The target is large ribosomal subunit protein uL18 from Staphylococcus haemolyticus.

Target sequence: MISKIDKNKVRLKRHARVRTKLSGTAEKPRLNVYRSNKHIYAQIIDDVKGETLVQASSKDKDIASDSTSKVDLSTKVGEAIAKKASDKGIKEIVFDRGGYLYHGRVKALAEAARESGLEF

Starting nanobody, numbered sequentially rather than by an antibody scheme: QLQLVESGGGLVQAGGSLRLSCTASGSTDPMGWFRQGPGKEREFVASIRLDDGRTYYADSVKGRFTISRDNAKNTLYLQMNSLKSEDTAVYYCAAWEPLTGDTWTRHWGKGTRVTVSS

Backbone model:
Amino acid sequence: MISKIDKNKVRLKRHARVRTKLSGTAEKPRLNVYRSNKHIYAQIIDDVKGETLVQASSKDKDIASDSTSKVDLSTKVGEAIAKKASDKGIKEIVFDRGGYLYHGRVKALAEAARESGLEF
Amino acid sequence: QLQLVESGGGLVQAGGSLRLSCTASGSTDPMGWFRQGPGKEREFVASIRLDDGRTYYADSVKGRFTISRDNAKNTLYLQMNSLKSEDTAVYYCAAWEPLTGDTWTRHWGKGTRVTVSS
């Protein structure tokens, strides 16, 4: 076995490839996902201005206190990012799964956001 | 090709109730309702996830509207109670269908008009 530590580098390479084809604007900003071993983070980004419009994570107090599993936390983050987006008048986004596979925690976040009314 | 057909719209007095239906030509998950009032942008109303029954509602309709589905009939419902003039809109049935990879297509019905008179 040559290396066990390069999974994040592989993800970052995949994400860089995705970003060459995917960009957010003020009208249709980018919903980006980042996942650590313990937490999941979501940001809605205007790539033209280089500005984060809203964000939510499993570290937020109101989310962490209500959840018992990583999938449940991801669902709560998805609900929260969609509500914050709605409060700012953001209706449509372009989904950026951050170089992760679309399953598990990433899928749970995306499904909750979509089902809470965010359009993508 | 998935088709969505809404029905049940009409004129109703404020405080009244109305039940909308949407029949899908095939199985799809999730499904939901959006609406567009006069001179307003389309807004989310409610959604339901068929595999576990999980629901979401816009804050403006919580406690008054109930989304449900009859899987045997492939029909989505929206029960609207305690209607207000602000609920006047064209109501659209919506469904998400996966295409390839992680991309989706949203399907919309043609809409059914609800008018709430004072």

All structures and binding effects described here come from computed models of the complex, not from measurement.

## Candidate 1

We try S to R at position 47, D to E at 102 and R to K at 106; predicted binding drops sharply. In the starting design, our reference, binder S47 hydrogen-bonds to the backbone of target E115, D102 pairs with target R97, and R106 pairs with target E92 and E119. The candidate has no reliable pose. A bulky arginine may not fit at 47, but any of the replacements could be responsible.

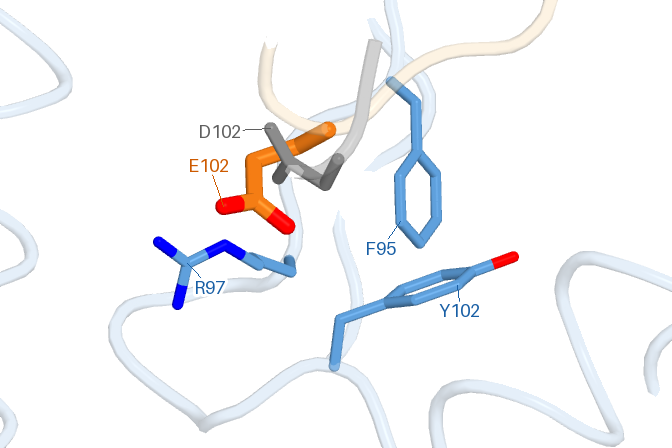
D to E at position 102, overlaid on the reference pose, with the old side chain gray, the new one orange, and target F95, R97 and Y102 blue. Dashes in these pictures mark polar contacts in a single prediction; the discussion ignores those that don't recur across predictions.

## Candidate 2

In this binder, D to H at position 29 with T to R at 105 reduces predicted binding. Neither original residue holds a steady target contact, and the candidate cannot be placed with confidence, so contacts do not explain the loss.

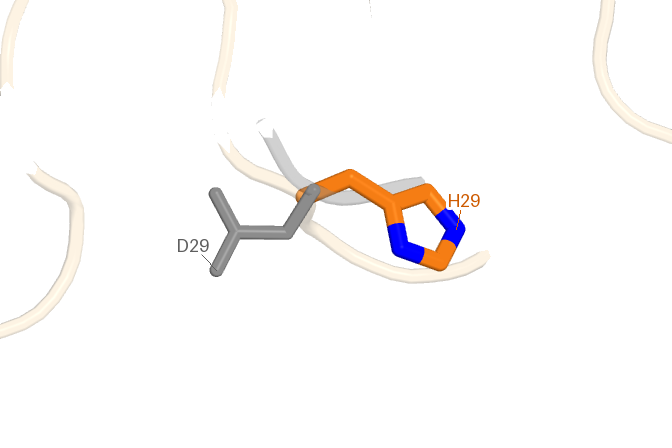
D to H at position 29, with no target residue near enough to draw.

## Candidate 3

As a result of D to E at position 102 and W to Y at 104, some modelled affinity is lost. In the reference, both residues lie against target Y102, while D102 pairs with target R97 and W104 meets target R114. A longer acid or a smaller ring may fit this patch less well, although the new pose is uncertain.

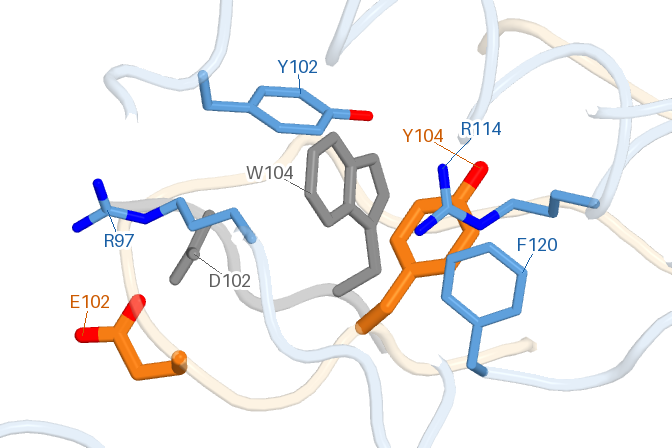
W to Y at position 104 and D to E at 102, overlaid on the reference pose beside target R97, Y102, R114 and F120.

## Candidate 4

The mutant with Y to A at position 56 and R to K at 106 should bind far less avidly than the reference, by prediction. Binder Y56 hydrogen-bonds to target E79 and rests against helical residues E79, E115 and S116. Alanine has neither the ring nor the hydroxyl for this. That is a plausible cause, but no dependable pose emerges, and lysine at 106 may also contribute.

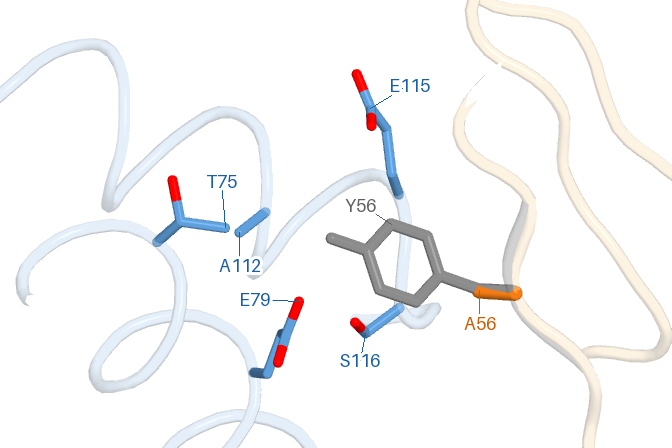
Y to A at position 56, overlaid on the reference pose among target T75, E79, A112, E115 and S116.

## Candidate 5

Once S to R at position 47 and W to P at 96 are in the sequence, affinity is expected to be much lower. Arginine may crowd the spot where binder S47 meets the backbone of target E115. Proline removes the ring that leans on target R114 and restricts the binder's backbone. Without a trustworthy pose, both explanations are tentative.

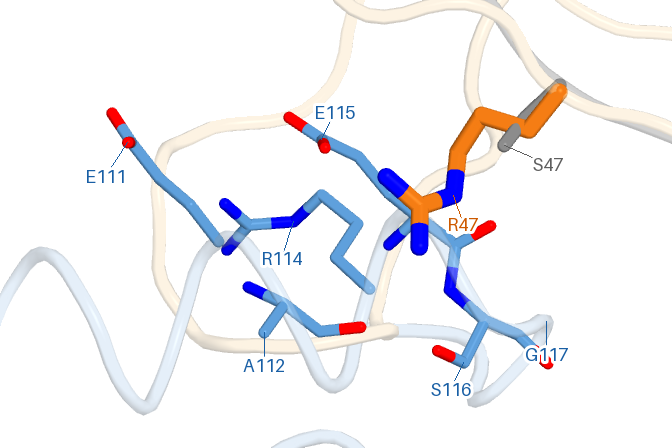
S to R at position 47, overlaid on the reference pose near target R114, E115 and S116.

## Candidate 6

We try P to R at position 98 and L to I at 99; binding rises, per the model. Neither old residue engages the target steadily, and nor does I99. Binder R98 sits near target K107, a like charge that would ordinarily repel it, so the contacts leave the gain unexplained. This candidate becomes the reference.

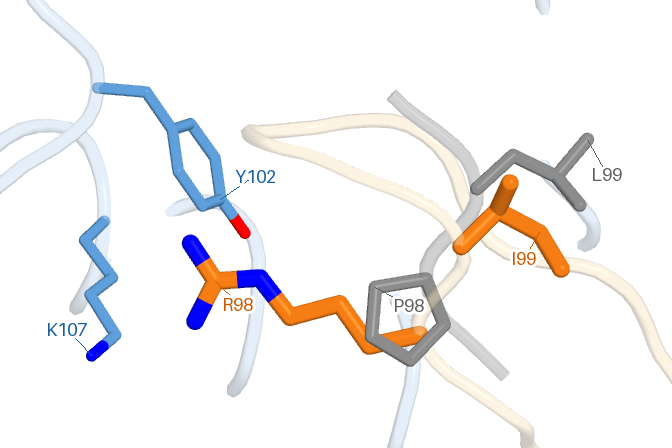
P to R at position 98 and L to I at 99, with target Y102 and K107.

## Candidate 7

In this binder, D to H at position 29 with W to F at 104 greatly reduces predicted binding. Position 29 still finds no steady partner, and F104 meets target R114 as tryptophan does. The changes lie elsewhere: binder R49 loses its salt bridge to target E111, R54 trades target E115 for D72 and E79, and binder D59 approaches the like-charged target D87. This suggests a less favorable seating of the nanobody.

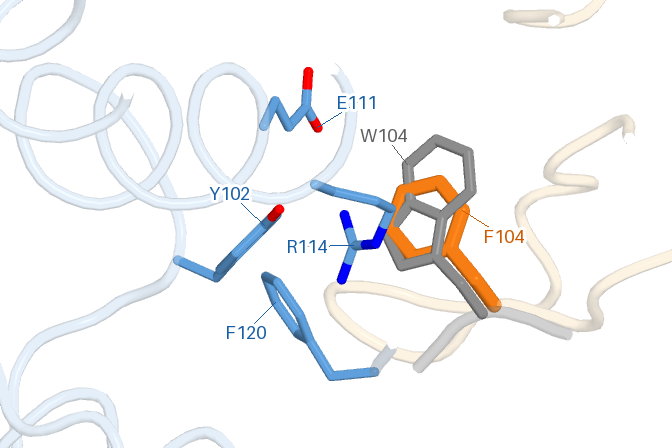
W to F at position 104, with target Y102, E111, R114 and F120.

## Candidate 8

As a result of D to H at position 29, P to A at 30 and W to F at 104, a great deal of predicted affinity is gained. Binder H29 now hydrogen-bonds to target E115, while A30 and F104 preserve the packing against target E115 and R114. Binder Y56 adds contact with target T75 and A112, F34 shifts from target E119 to G117, and R49 gives up its bridge to target E111 and its packing against E115.

Only A30 separates this sequence from candidate 7, so it makes the difference in this background. Removing the rigid proline may let the loop bring H29 to its partner. All three replacements enter the reference.

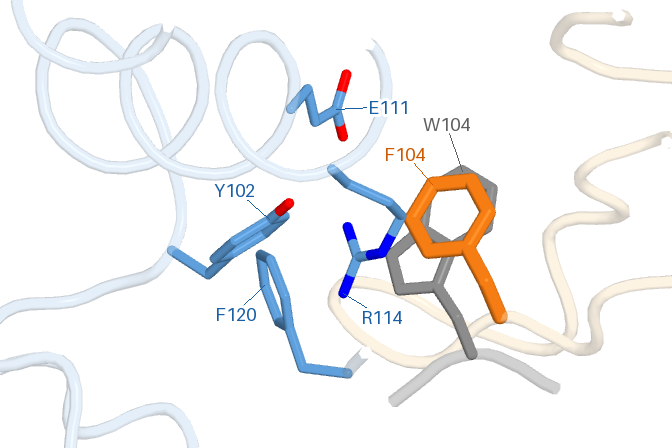
W to F at position 104, beside target Y102, E111, R114 and F120.

## Candidate 9

The mutant with R to Y at position 98 and R to I at 106 is expected to bind far less avidly than the reference. There, binder R98 now forms a salt bridge with target E111, while R106 pairs with target E119 and hydrogen-bonds to the L118 backbone. The new pose is unresolved, but neutral side chains cannot make either salt bridge, which probably accounts for the loss.

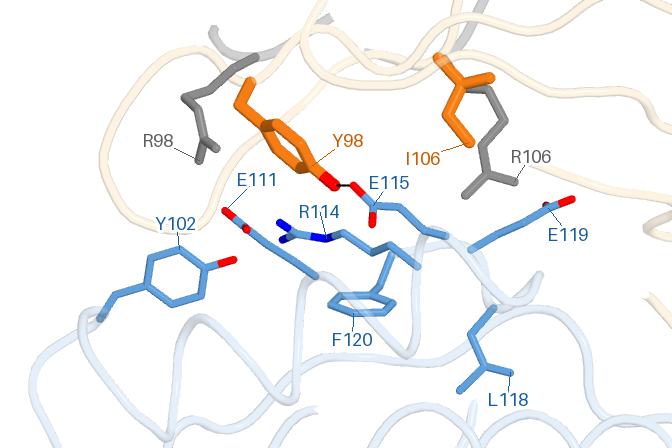
R to Y at position 98 and R to I at 106, with target residues including E111, L118 and E119.

## Candidate 10

Once T to K at position 103 and T to R at 105 are in the sequence, computed affinity is higher. Neither position touches the target consistently, before or after, so direct contacts offer no explanation. Added positive charge might act at a distance on the site's glutamates, or the loop's shape might change. Both replacements carry forward.

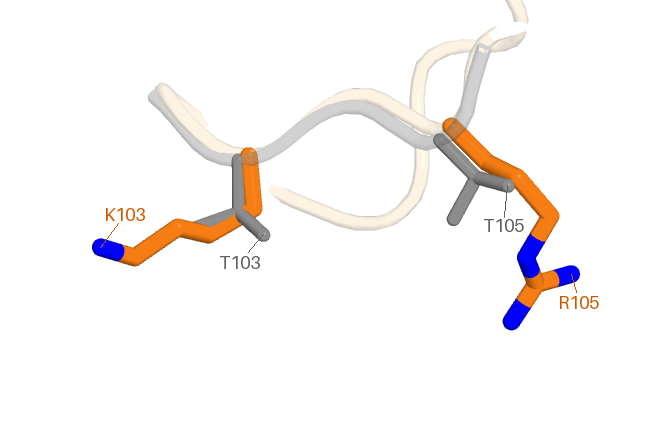
T to K at position 103 and T to R at 105, with no target residue close enough to show.

## Candidate 11

We try H to D at position 29 and R to P at 98; binding drops steeply, per the model. Restoring these starting residues removes the hydrogen bond to target E115 and the salt bridge to target E111, and binder Y56 leaves target T75. Binder R49 regains its bridge to E111, but that apparently does not compensate.

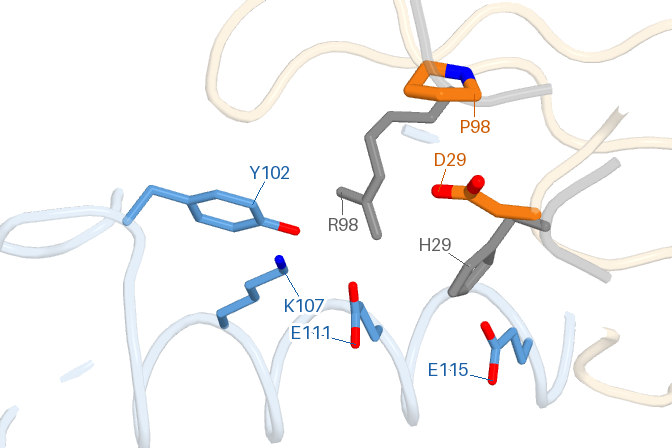
R to P at position 98 and H to D at 29, with target Y102, K107, E111 and E115.

## Candidate 12

In this binder, R to S at position 49, Y to R at 56 and D to Y at 102 strongly reduce modelled binding. Binder S49 only grazes target E115, where arginine makes a salt bridge. The tyrosine at 102 lies against target F95, R97 and Y102 but cannot pair with the charge of R97. Binder H29 also loses its hydrogen bond.

New salt bridges do appear, from binder R56 to target E79 and E115 and from binder D51 to target K107. Attractive new contacts need not outweigh those they displace.

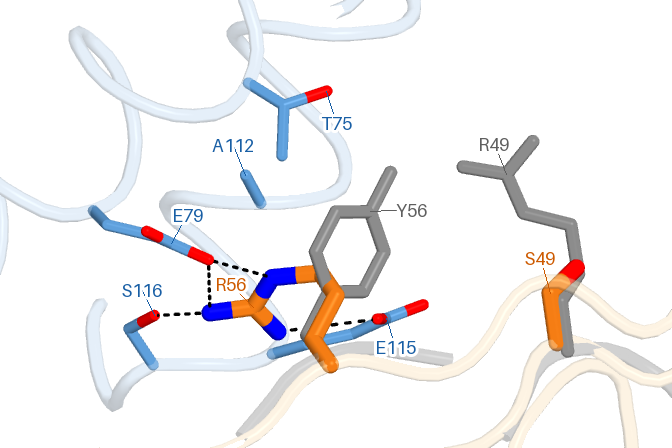
Y to R at position 56 and R to S at 49, with the reference binder overlaid on the new pose near target E79, A112, E115 and S116.

## Candidate 13

As a result of H to K at position 29 and F to W at 104, much predicted affinity is lost. Despite its complementary charge, binder K29 does not take over the bond to target E115. W104 touches target E111 as well as R114, but binder Y56 loses target T75 and A112, and F34 loses target G117. Either replacement could be undoing the fit reached in candidate 8.

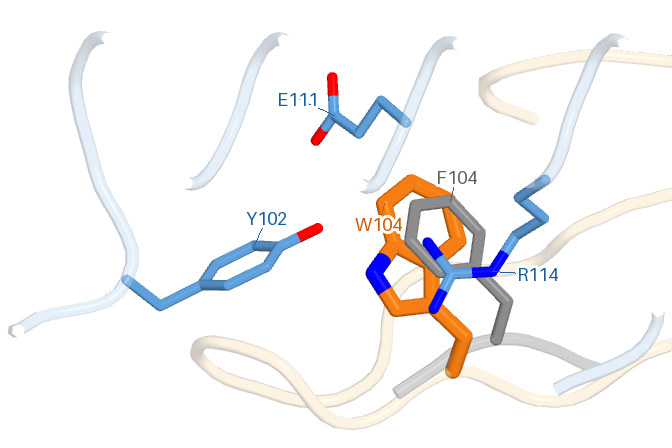
F to W at position 104, with target Y102, E111 and R114.

## Candidate 14

The mutant with L to W at position 50 and F to Y at 104 is predicted to bind about as the reference does. Position 50 has no steady contact in either form. Binder Y104 stays against target R114 and adds hydrogen bonds to target Y102 and E111, while binder R49 takes over from R98 as the partner of E111. The new bonds may only repay the cost of taking a hydroxyl out of water. The reference is unchanged.

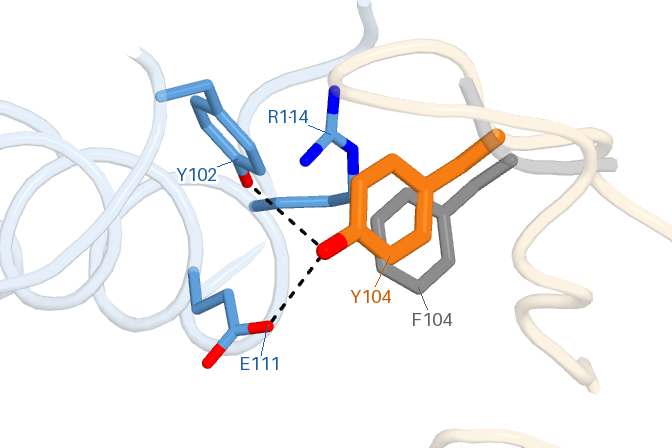
F to Y at position 104, with target Y102, E111 and R114.

## Candidate 15

Once D to P at position 102 and K to I at 103 are in the sequence, predicted affinity is far lower. Binder P102 keeps the contact with target Y102 and the backbone hydrogen bond to target R114, but forfeits the salt bridge to target R97. That is the likeliest visible cause, though position 103 could matter even without a steady contact.

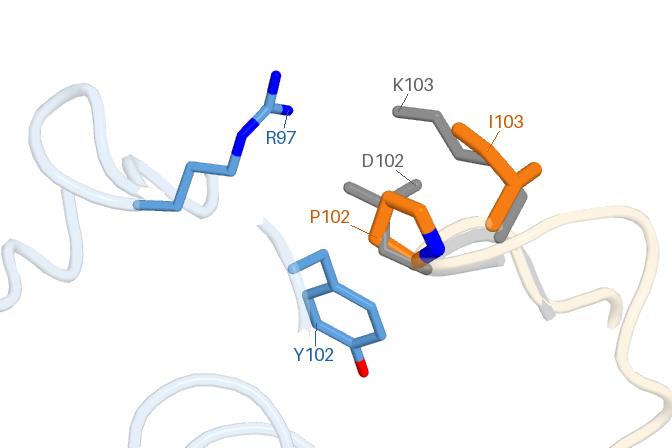
D to P at position 102 and K to I at 103, with target R97 and Y102.

## Candidate 16

We try R to V at position 49 and R to Q at 106; modelled binding drops. Binder V49 touches target E115 without pairing with its charge. Q106 merely brushes target E119, losing both that salt bridge and the bond to the L118 backbone. Binder R54 steps in to pair with E115, which may soften the loss.

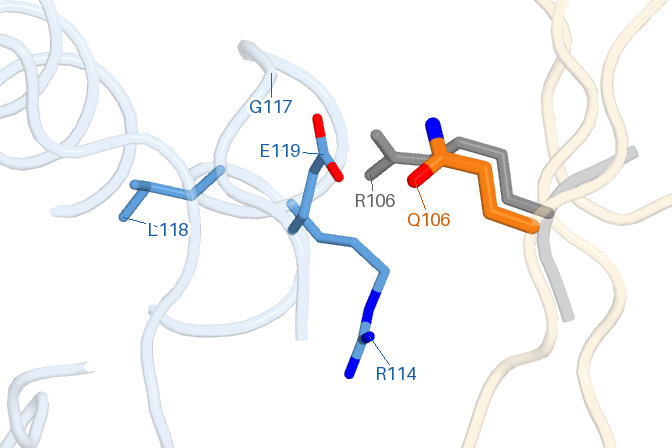
R to Q at position 106, with target R114, G117, L118 and E119.

## Candidate 17

In this binder, H to D at position 29 with D to P at 102 sharply reduces computed binding. The hydrogen bond to target E115 and the salt bridge to target R97 both vanish, and binder Y56 slips off target T75. This echoes candidates 11 and 15 and suggests that these polar links matter, although neither is tested alone.

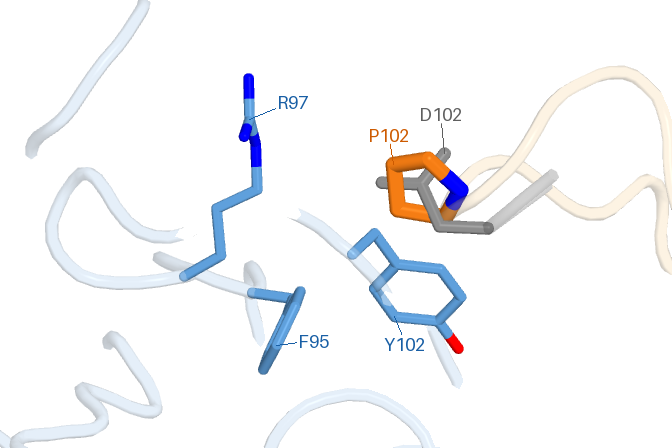
D to P at position 102, with target F95, R97 and Y102.

## What the predictions favor

Candidate 10 is the best design overall, with a confidently modelled interface and far better predicted binding than the start. It carries H29, A30, R98, I99, K103, F104 and R105.

Final sequence: QLQLVESGGGLVQAGGSLRLSCTASGSTHAMGWFRQGPGKEREFVASIRLDDGRTYYADSVKGRFTISRDNAKNTLYLQMNSLKSEDTAVYYCAAWERITGDKFRRHWGKGTRVTVSS

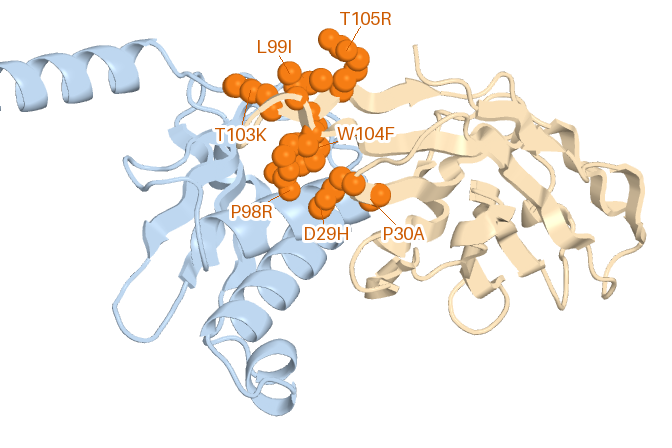
The whole final complex, with the target pale blue, the binder pale orange and side chains that differ from the start as orange spheres.

The predictions favor a binder that surrounds target E115 with histidine at 29, a small serine at 47 and arginine at 49, while tyrosine at 56 covers the neighboring helical surface. Alongside H29 and F104, alanine is strongly preferred to proline at 30. The other preferences are inferred from grouped replacements.

Around this center, the models favor matched charges: binder R98 for target E111, R106 for target E119 and D102 for target R97. Aromatic rings at binder 96 and 104 lie against target R114, with phenylalanine or apparently tyrosine serving at 104. Basic residues at 103 and 105 help as a pair, without steady contact. Binder F34, R42, F44 and D59 also line the interface but remain untested.

The changes to avoid, by these predictions, are those that neutralize the charge pairs, put arginine at 47, strip the rings from 56 or 96, or replace H29 once it reaches target E115.